# Variants of a minibinder against a clostridial nucleotidyl transferase domain protein

The target was a polymerase nucleotidyl transferase domain-containing protein from Clostridia.

Target sequence: MENYAEVFEKLIPGLLNIFHDSVSSIILYGSVARGTQTSESDVDIAVIVNGYTKTMHDTMTDFVVDLELKYNKVLSVLLIDYDKFKEWENVMPFYKNVKKEGIQLWPAA

Starting binder sequence: SERTRRILRRIADIRDSKERIIDYFTRFADVVRRKLARAGGGEAARIQSMLNRILGRVEQNKSERREQLAVAFADLAQ

A model of the two together, with the target as the first chain:
Amino acid sequence: MENYAEVFEKLIPGLLNIFHDSVSSIILYGSVARGTQTSESDVDIAVIVNGYTKTMHDTMTDFVVDLELKYNKVLSVLLIDYDKFKEWENVMPFYKNVKKEGIQLWPAA
Amino acid sequence: SERTRRILRRIADIRDSKERIIDYFTRFADVVRRKLARAGGGEAARIQSMLNRILGRVEQNKSERREQLAVAFADLAQ
């Protein structure tokens, strides 16, 4: 429990620093969002963006690797295009699940 | 038919989401390998352990994709 709070406190500012105004929202989903996680569970994050570059993606990957090593947690950070998310959030099962079960980490309520 | 459309959407969804997840972990493993090449001692052992977990996630997701698609295609054939 404590490890997730510390991970998010580092992850969220780091992602915002990489993607800036391109980020629409950052959403926790999967077992951690449902409260059914084990110590071996991935931390599933969806970052909804309005476009990104390969450089941003590569920078994010390096950053996340460092967090995973520090906290000994496997993170799954998916970049999802904003227009695709809006188109599919009520249609495609994966996107419906992210919308329905997801906890918005940023922006905060 | 509505059933056919629902199954086709399921197939498209599996393909899209699993490819994204597999690609993420594959790229992730590449970064970890580079860090491992520079590491020594106990840090190298820790990084190797993380690499093994990530490679396991790649194989797990590939296996899940194969299984989920097989089920969906079988349903479509009915």

Every structure and effect reported here rests on computer prediction rather than measurement.

## 1. D13Y

D13, in the binder's first helix, lay against target M92, P93 and F94 and hydrogen-bonded to the F94 backbone. The tyrosine variant ranked lower, so the starting sequence remained the working design. Y13 touched target M92 and formed a hydrogen bond with Y95, but the bond to F94 was gone, as was the contact between binder S17 and F94. The ring was probably too large to sit where aspartate had.

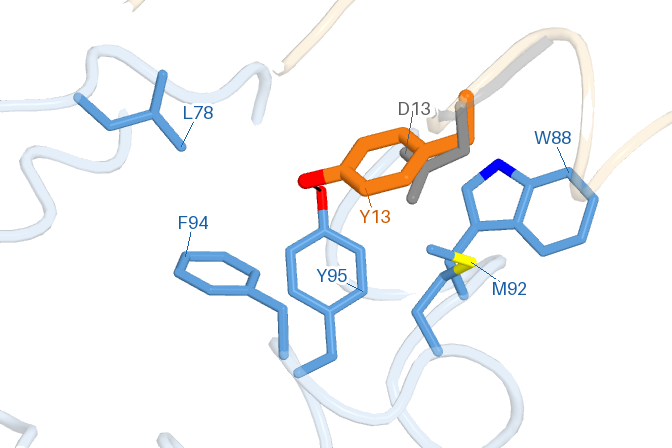
D13Y near target M92, F94 and Y95, with the old binder laid onto the new pose, the old side chain gray, the new one orange and target residues blue. Each close-up shows one of several predicted models, with close polar atoms joined by dashes; the text follows the consensus of the predictions, so the two can differ.

## 2. R9P and F25V

Both mutations fell in the first helix, where R9 touched target M92 and F25 rested on target V74 and S76. The pair ranked far worse and was dropped. The binder could no longer be placed reliably on the target. Proline may have disrupted the helix, or valine may have left a gap where the ring had been, but the two effects were not separated.

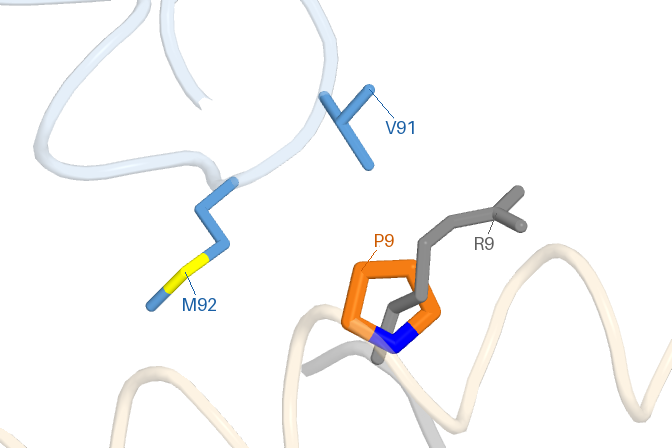
R9P, shown with target V91 and M92.

## 3. R9I

Binder R9, in contact with target M92, was next changed to isoleucine alone. This mutation was computed to be favorable and entered the working design. I9 kept the M92 contact and also reached target V91. A compact hydrocarbon side chain probably suited these nonpolar loop residues better than a flexible, charged one.

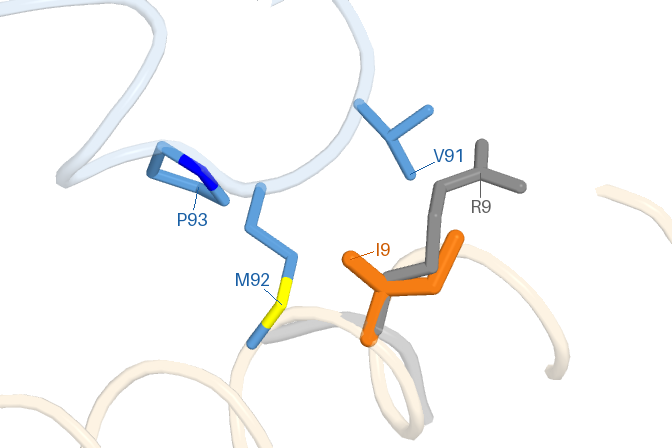
R9I beside target V91, M92 and P93.

## 4. V31R

V31, in the binder's first helix, leaned on V65 in a target helix. With arginine there, the variant ranked about level with the working design and was not kept. R31 touched target T61 instead and formed a salt bridge with D62. The new charge pair may simply have offset the lost nonpolar contact.

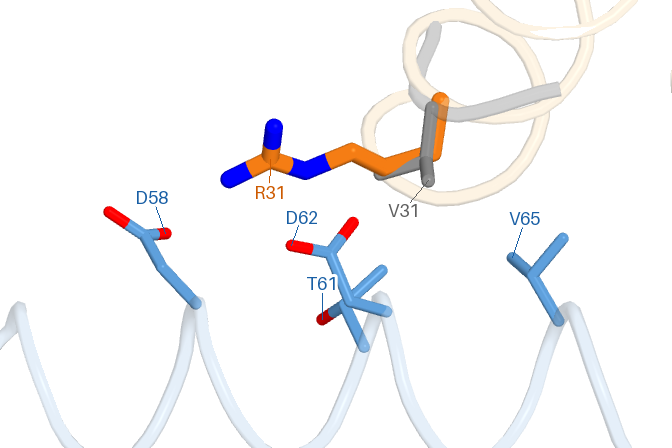
V31R among target D58, T61, D62 and V65.

## 5. D13S

Serine replaced binder D13, which still met target M92, P93 and F94. The ranking hardly moved, and aspartate stayed. S13 no longer pressed against F94, but it retained the hydrogen bond to that residue's backbone and still touched M92 and P93. This suggested that a small hydrogen-bonding group mattered more here than a negative charge.

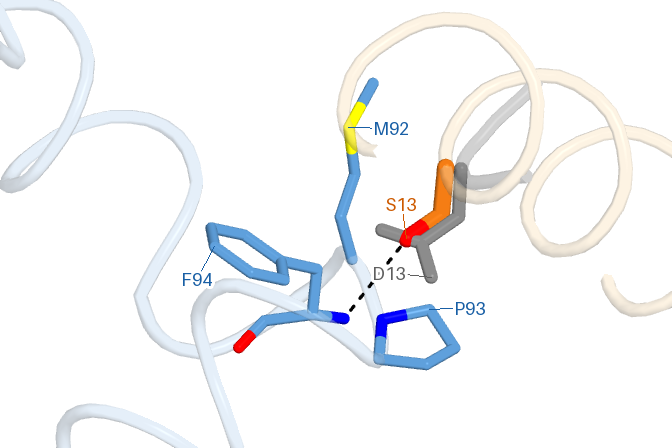
D13S next to target M92, P93 and F94.

## 6. T26S

T26, in the binder's first helix, had no consistent contact with the target. The change to serine was computed to be neutral and was not carried forward. S26 found no steady partner either, so removing a methyl group presumably left the interface undisturbed.

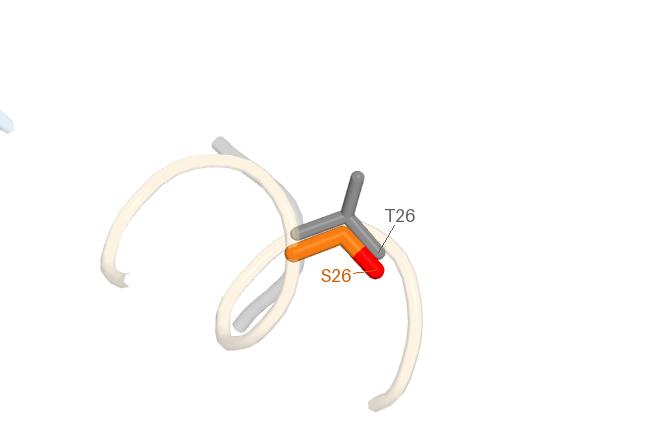
T26S, with no target residue close enough to be drawn.

## 7. V31H and K35I

Binder V31 and K35 both touched target V65, and K35 also contacted target L69 and formed a salt bridge with D66. Histidine and isoleucine at these positions were together computed to be strongly unfavorable and were discarded. No dependable model of the complex emerged, so new contacts could not be assigned. Loss of the salt bridge and a poor fit of histidine against the target helix were both plausible causes, but neither mutation was tested alone.

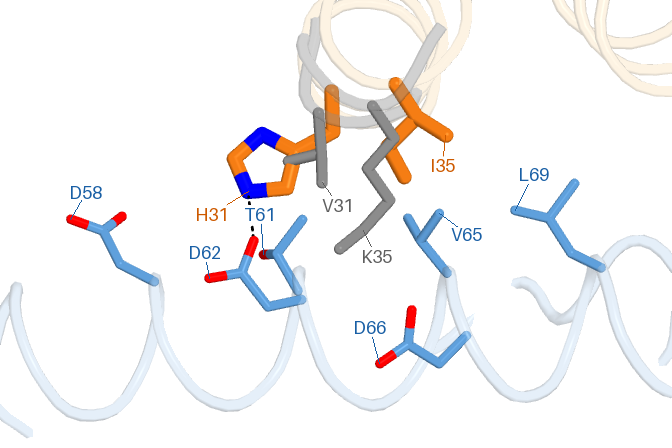
V31H and K35I, shown with target D62, V65, D66 and L69.

## 8. D13L

Binder D13, the hydrogen-bond partner of the target F94 backbone, was changed to leucine. The variant ranked worse and was set aside. L13 touched target W88 and M92 in a shifted pose, in which binder I9 left V91 and M92 for W88, and binder D16 lost its hydrogen bond to target Y95. Like tyrosine, and unlike serine, leucine gave up the bond to F94, which probably helped hold this end of the helix in register.

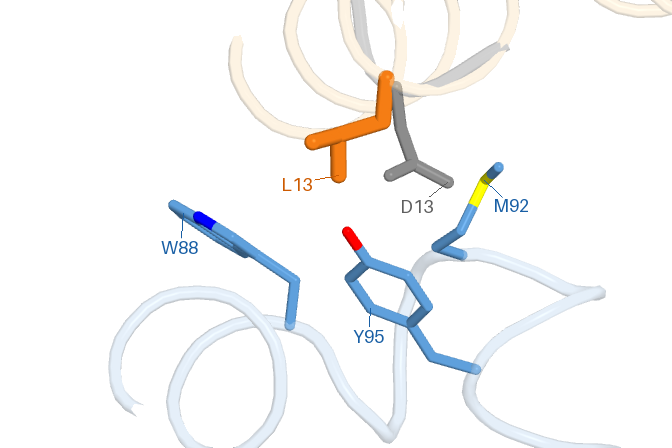
D13L near target W88, M92 and Y95, with the old binder laid onto the new pose.

## 9. R20M

R20, midway along the binder's first helix, hydrogen-bonded to target Y95 but sat near the like charge of target K84. The methionine variant ranked far higher and became the working design. M20 settled against target L78 and F94, while elsewhere target V74 gained a contact with binder I54 and lost one with binder F25. Methionine likely did two things at once, removing a repulsion and covering a hydrophobic patch, which together outweighed the lost hydrogen bond.

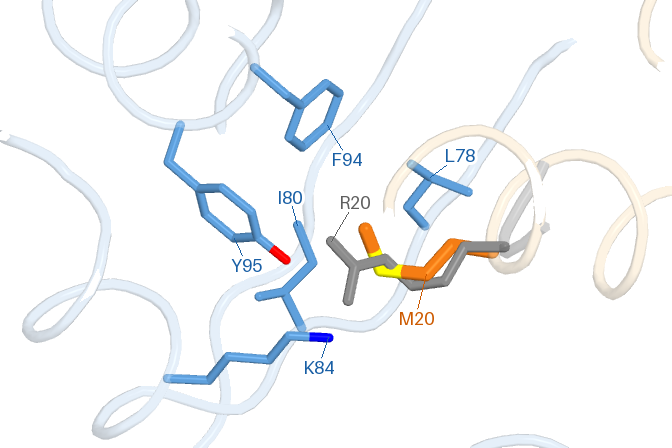
R20M among target L78, I80, K84, F94 and Y95.

## 10. Y24A and V32L

Binder Y24 lay along target strand residues S76 and V77 and hydrogen-bonded to target E68 and the L75 backbone, whereas binder V32 only grazed target V65. Alanine at 24 with leucine at 32 ranked better, and both mutations joined the working design. A24 made only glancing contact with target V77 and L78, while L32 engaged target V65 and L69. Binder F25 regained target V74, F28 reached target T61, and D16 met target W88. Leucine's longer reach may have improved the packing, or removing tyrosine may have let its neighbors settle, but the gain could be assigned only to the pair.

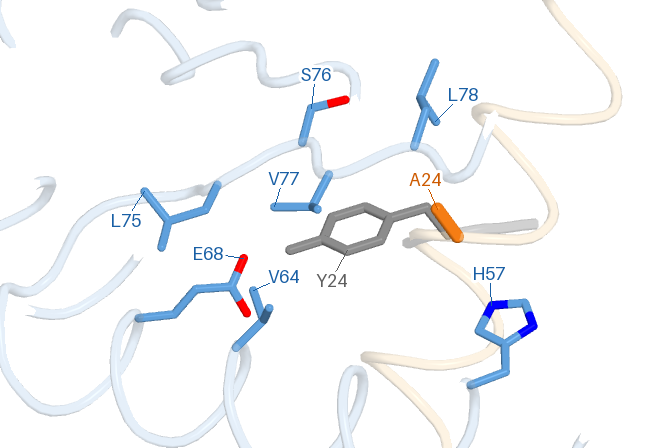
Y24A facing target E68, L75, S76, V77 and L78.

## 11. A24V and M50D

Binder A24 lightly brushed target V77 and L78, and M50, in the second helix, rested against target E68, L69 and N72. Changing them to valine and aspartate left the ranking much the same, and neither was kept. V24 made fuller contact with target L78. D50 still touched E68 and L69 but brought a negative charge close to E68. A packing gain may have canceled a repulsion, or both changes may have mattered little.

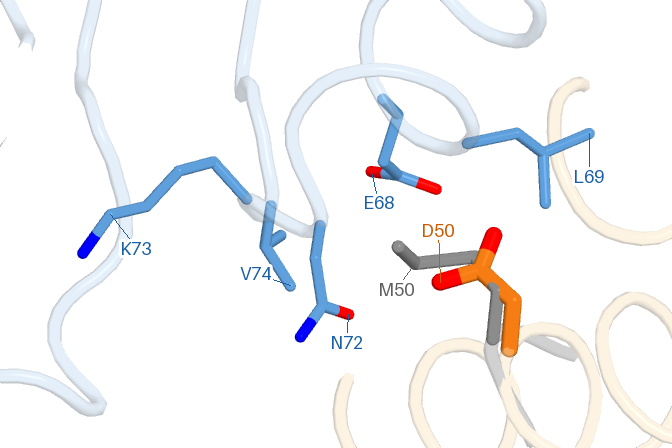
M50D beside target E68, L69 and N72.

## 12. R57L

R57, in the binder's second helix, formed a salt bridge with target D42, hydrogen-bonded to the target E40 backbone and touched target V74. Leucine was computed to be neither favorable nor unfavorable, and arginine remained. L57 kept only the V74 contact. The polar links to this target loop apparently added little, perhaps because water competes well for such groups.

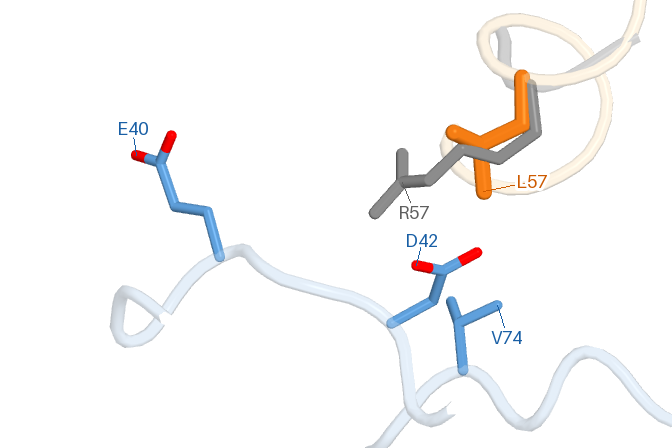
R57L with target E40, D42 and V74.

## 13. A12W

A12, in the binder's first helix, was just within reach of target M92. The tryptophan variant ranked on a par with the working design and was not adopted. W12 lay more fully against M92 but found no other partner. With binder I9 and D13 already touching that methionine, further cover probably offered little.

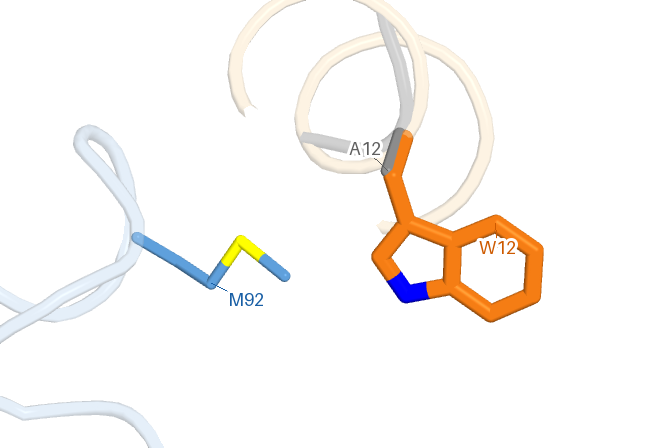
A12W next to target M92.

## 14. L32I

Binder L32, which spanned target V65 and L69, was exchanged for its isomer isoleucine. The ranking was essentially unchanged, and leucine was retained. I32 touched V65 but not L69. Reaching L69 from this position therefore seemed dispensable, possibly because other binder residues already surrounded it.

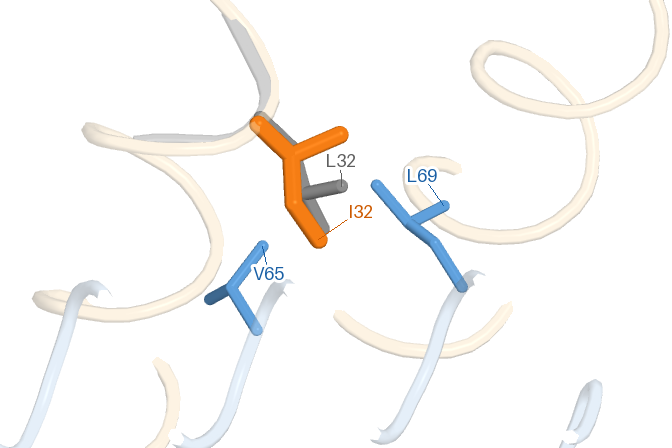
L32I opposite target V65 and L69.

## 15. R53P

R53, in the binder's second helix, hydrogen-bonded to target N72 and leaned on target V74. Proline ranked about the same and was not carried forward. P53 kept the V74 contact without the hydrogen bond, and binder R57 lost its bond to the target E40 backbone. Proline usually strains a helix, and the contacts did not explain why it was tolerated here.

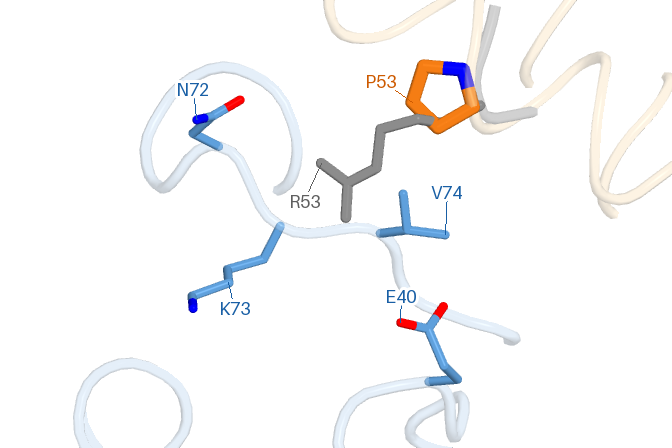
R53P near target E40, N72, K73 and V74.

## 16. I21K

I21, in the binder's first helix, sat against target L78. The mutation to lysine was computed to be neutral, and isoleucine stayed. K21 still touched L78, while its amino group formed a salt bridge with target D44 and hydrogen bonds with target Y29 and S76. Its hydrocarbon stem likely stood in for isoleucine, and the new polar bonds may only have repaid the cost of drawing a charge out of water.

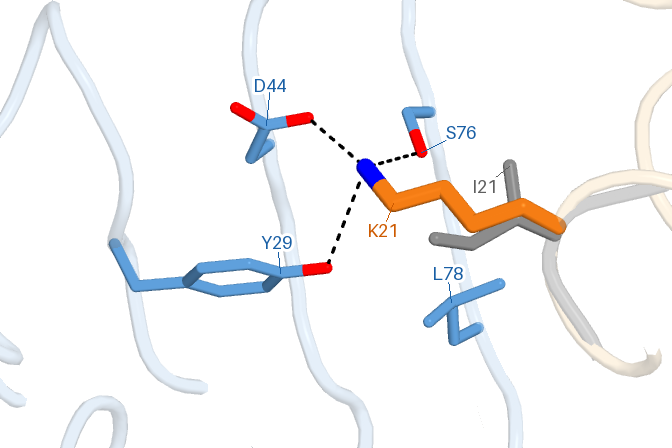
I21K among target Y29, D44, S76 and L78.

## 17. R46K

R46, early in the binder's second helix, donated a hydrogen bond to the backbone of target L69. The lysine variant ranked neither clearly higher nor lower, leaving the working design as it was. K46 made the same bond and also rested against L69. Either long, positively charged donor appeared able to fill this role.

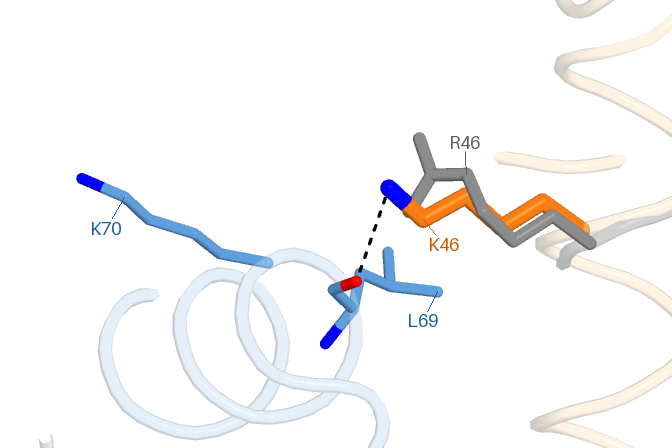
R46K beside target L69 and K70.

## 18. R27A and R57A

Binder R27 touched target H57 and paired with target D58, while binder R57 engaged target E40, D42 and V74. Trimming both to alanine made no appreciable difference to the ranking, and the arginines were kept. A27 only skimmed target H57 and T61, and A57 had no lasting contact. The lost salt bridges probably contributed little, in agreement with the R57L variant.

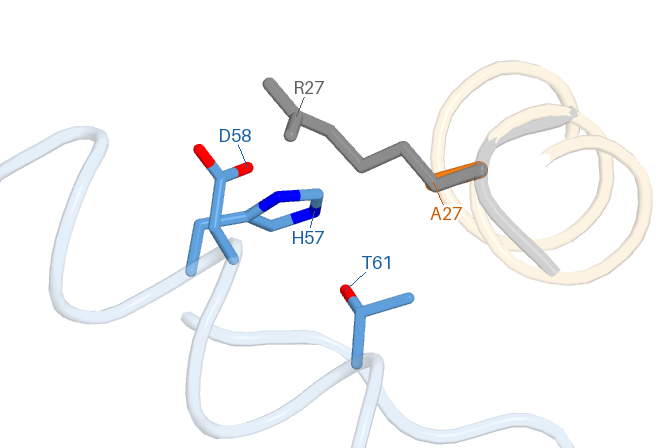
R27A facing target H57, D58 and T61.

## The final design

The best design overall was variant 10, which carried R9I, R20M, Y24A and V32L. It ranked far higher than the starting binder, and its interface was predicted with confidence.

Final binder sequence: SERTRRILIRIADIRDSKEMIIDAFTRFADVLRRKLARAGGGEAARIQSMLNRILGRVEQNKSERREQLAVAFADLAQ

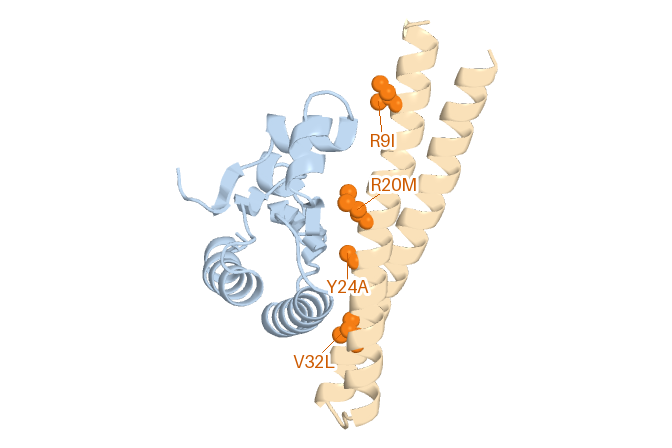
The whole final complex, with the target pale blue, the binder pale orange and the side chains that differ from the start as orange spheres.

## What the predictions favor

The predictions favored nonpolar side chains opposite the target's hydrophobic patches. The clearest cases were methionine at binder position 20, against target L78 and F94, and isoleucine at position 9, against target V91 and M92. Alanine at 24 and leucine at 32 were favored as a pair, and isoleucine served about as well at 32. Position 13 called for a small polar residue, aspartate or serine, able to hydrogen-bond to the target F94 backbone.

In the final model, binder F28, V31, L32 and K35 covered the target helix around V65, with K35 also pairing with target D66. Binder F25 lay on target V74 and S76, and binder D16 bonded to target K84 and Y95. The separate contributions of D16, F25, F28 and K35 were not established. Arginines 27, 53 and 57 proved replaceable in the predictions, and new salt bridges from positions 21 and 31 brought no computed gain.

The features to avoid were arginine at position 20, close to target K84, and a bulky or nonpolar residue at 13. The predictions also weighed heavily against combining R9P with F25V, or V31H with K35I.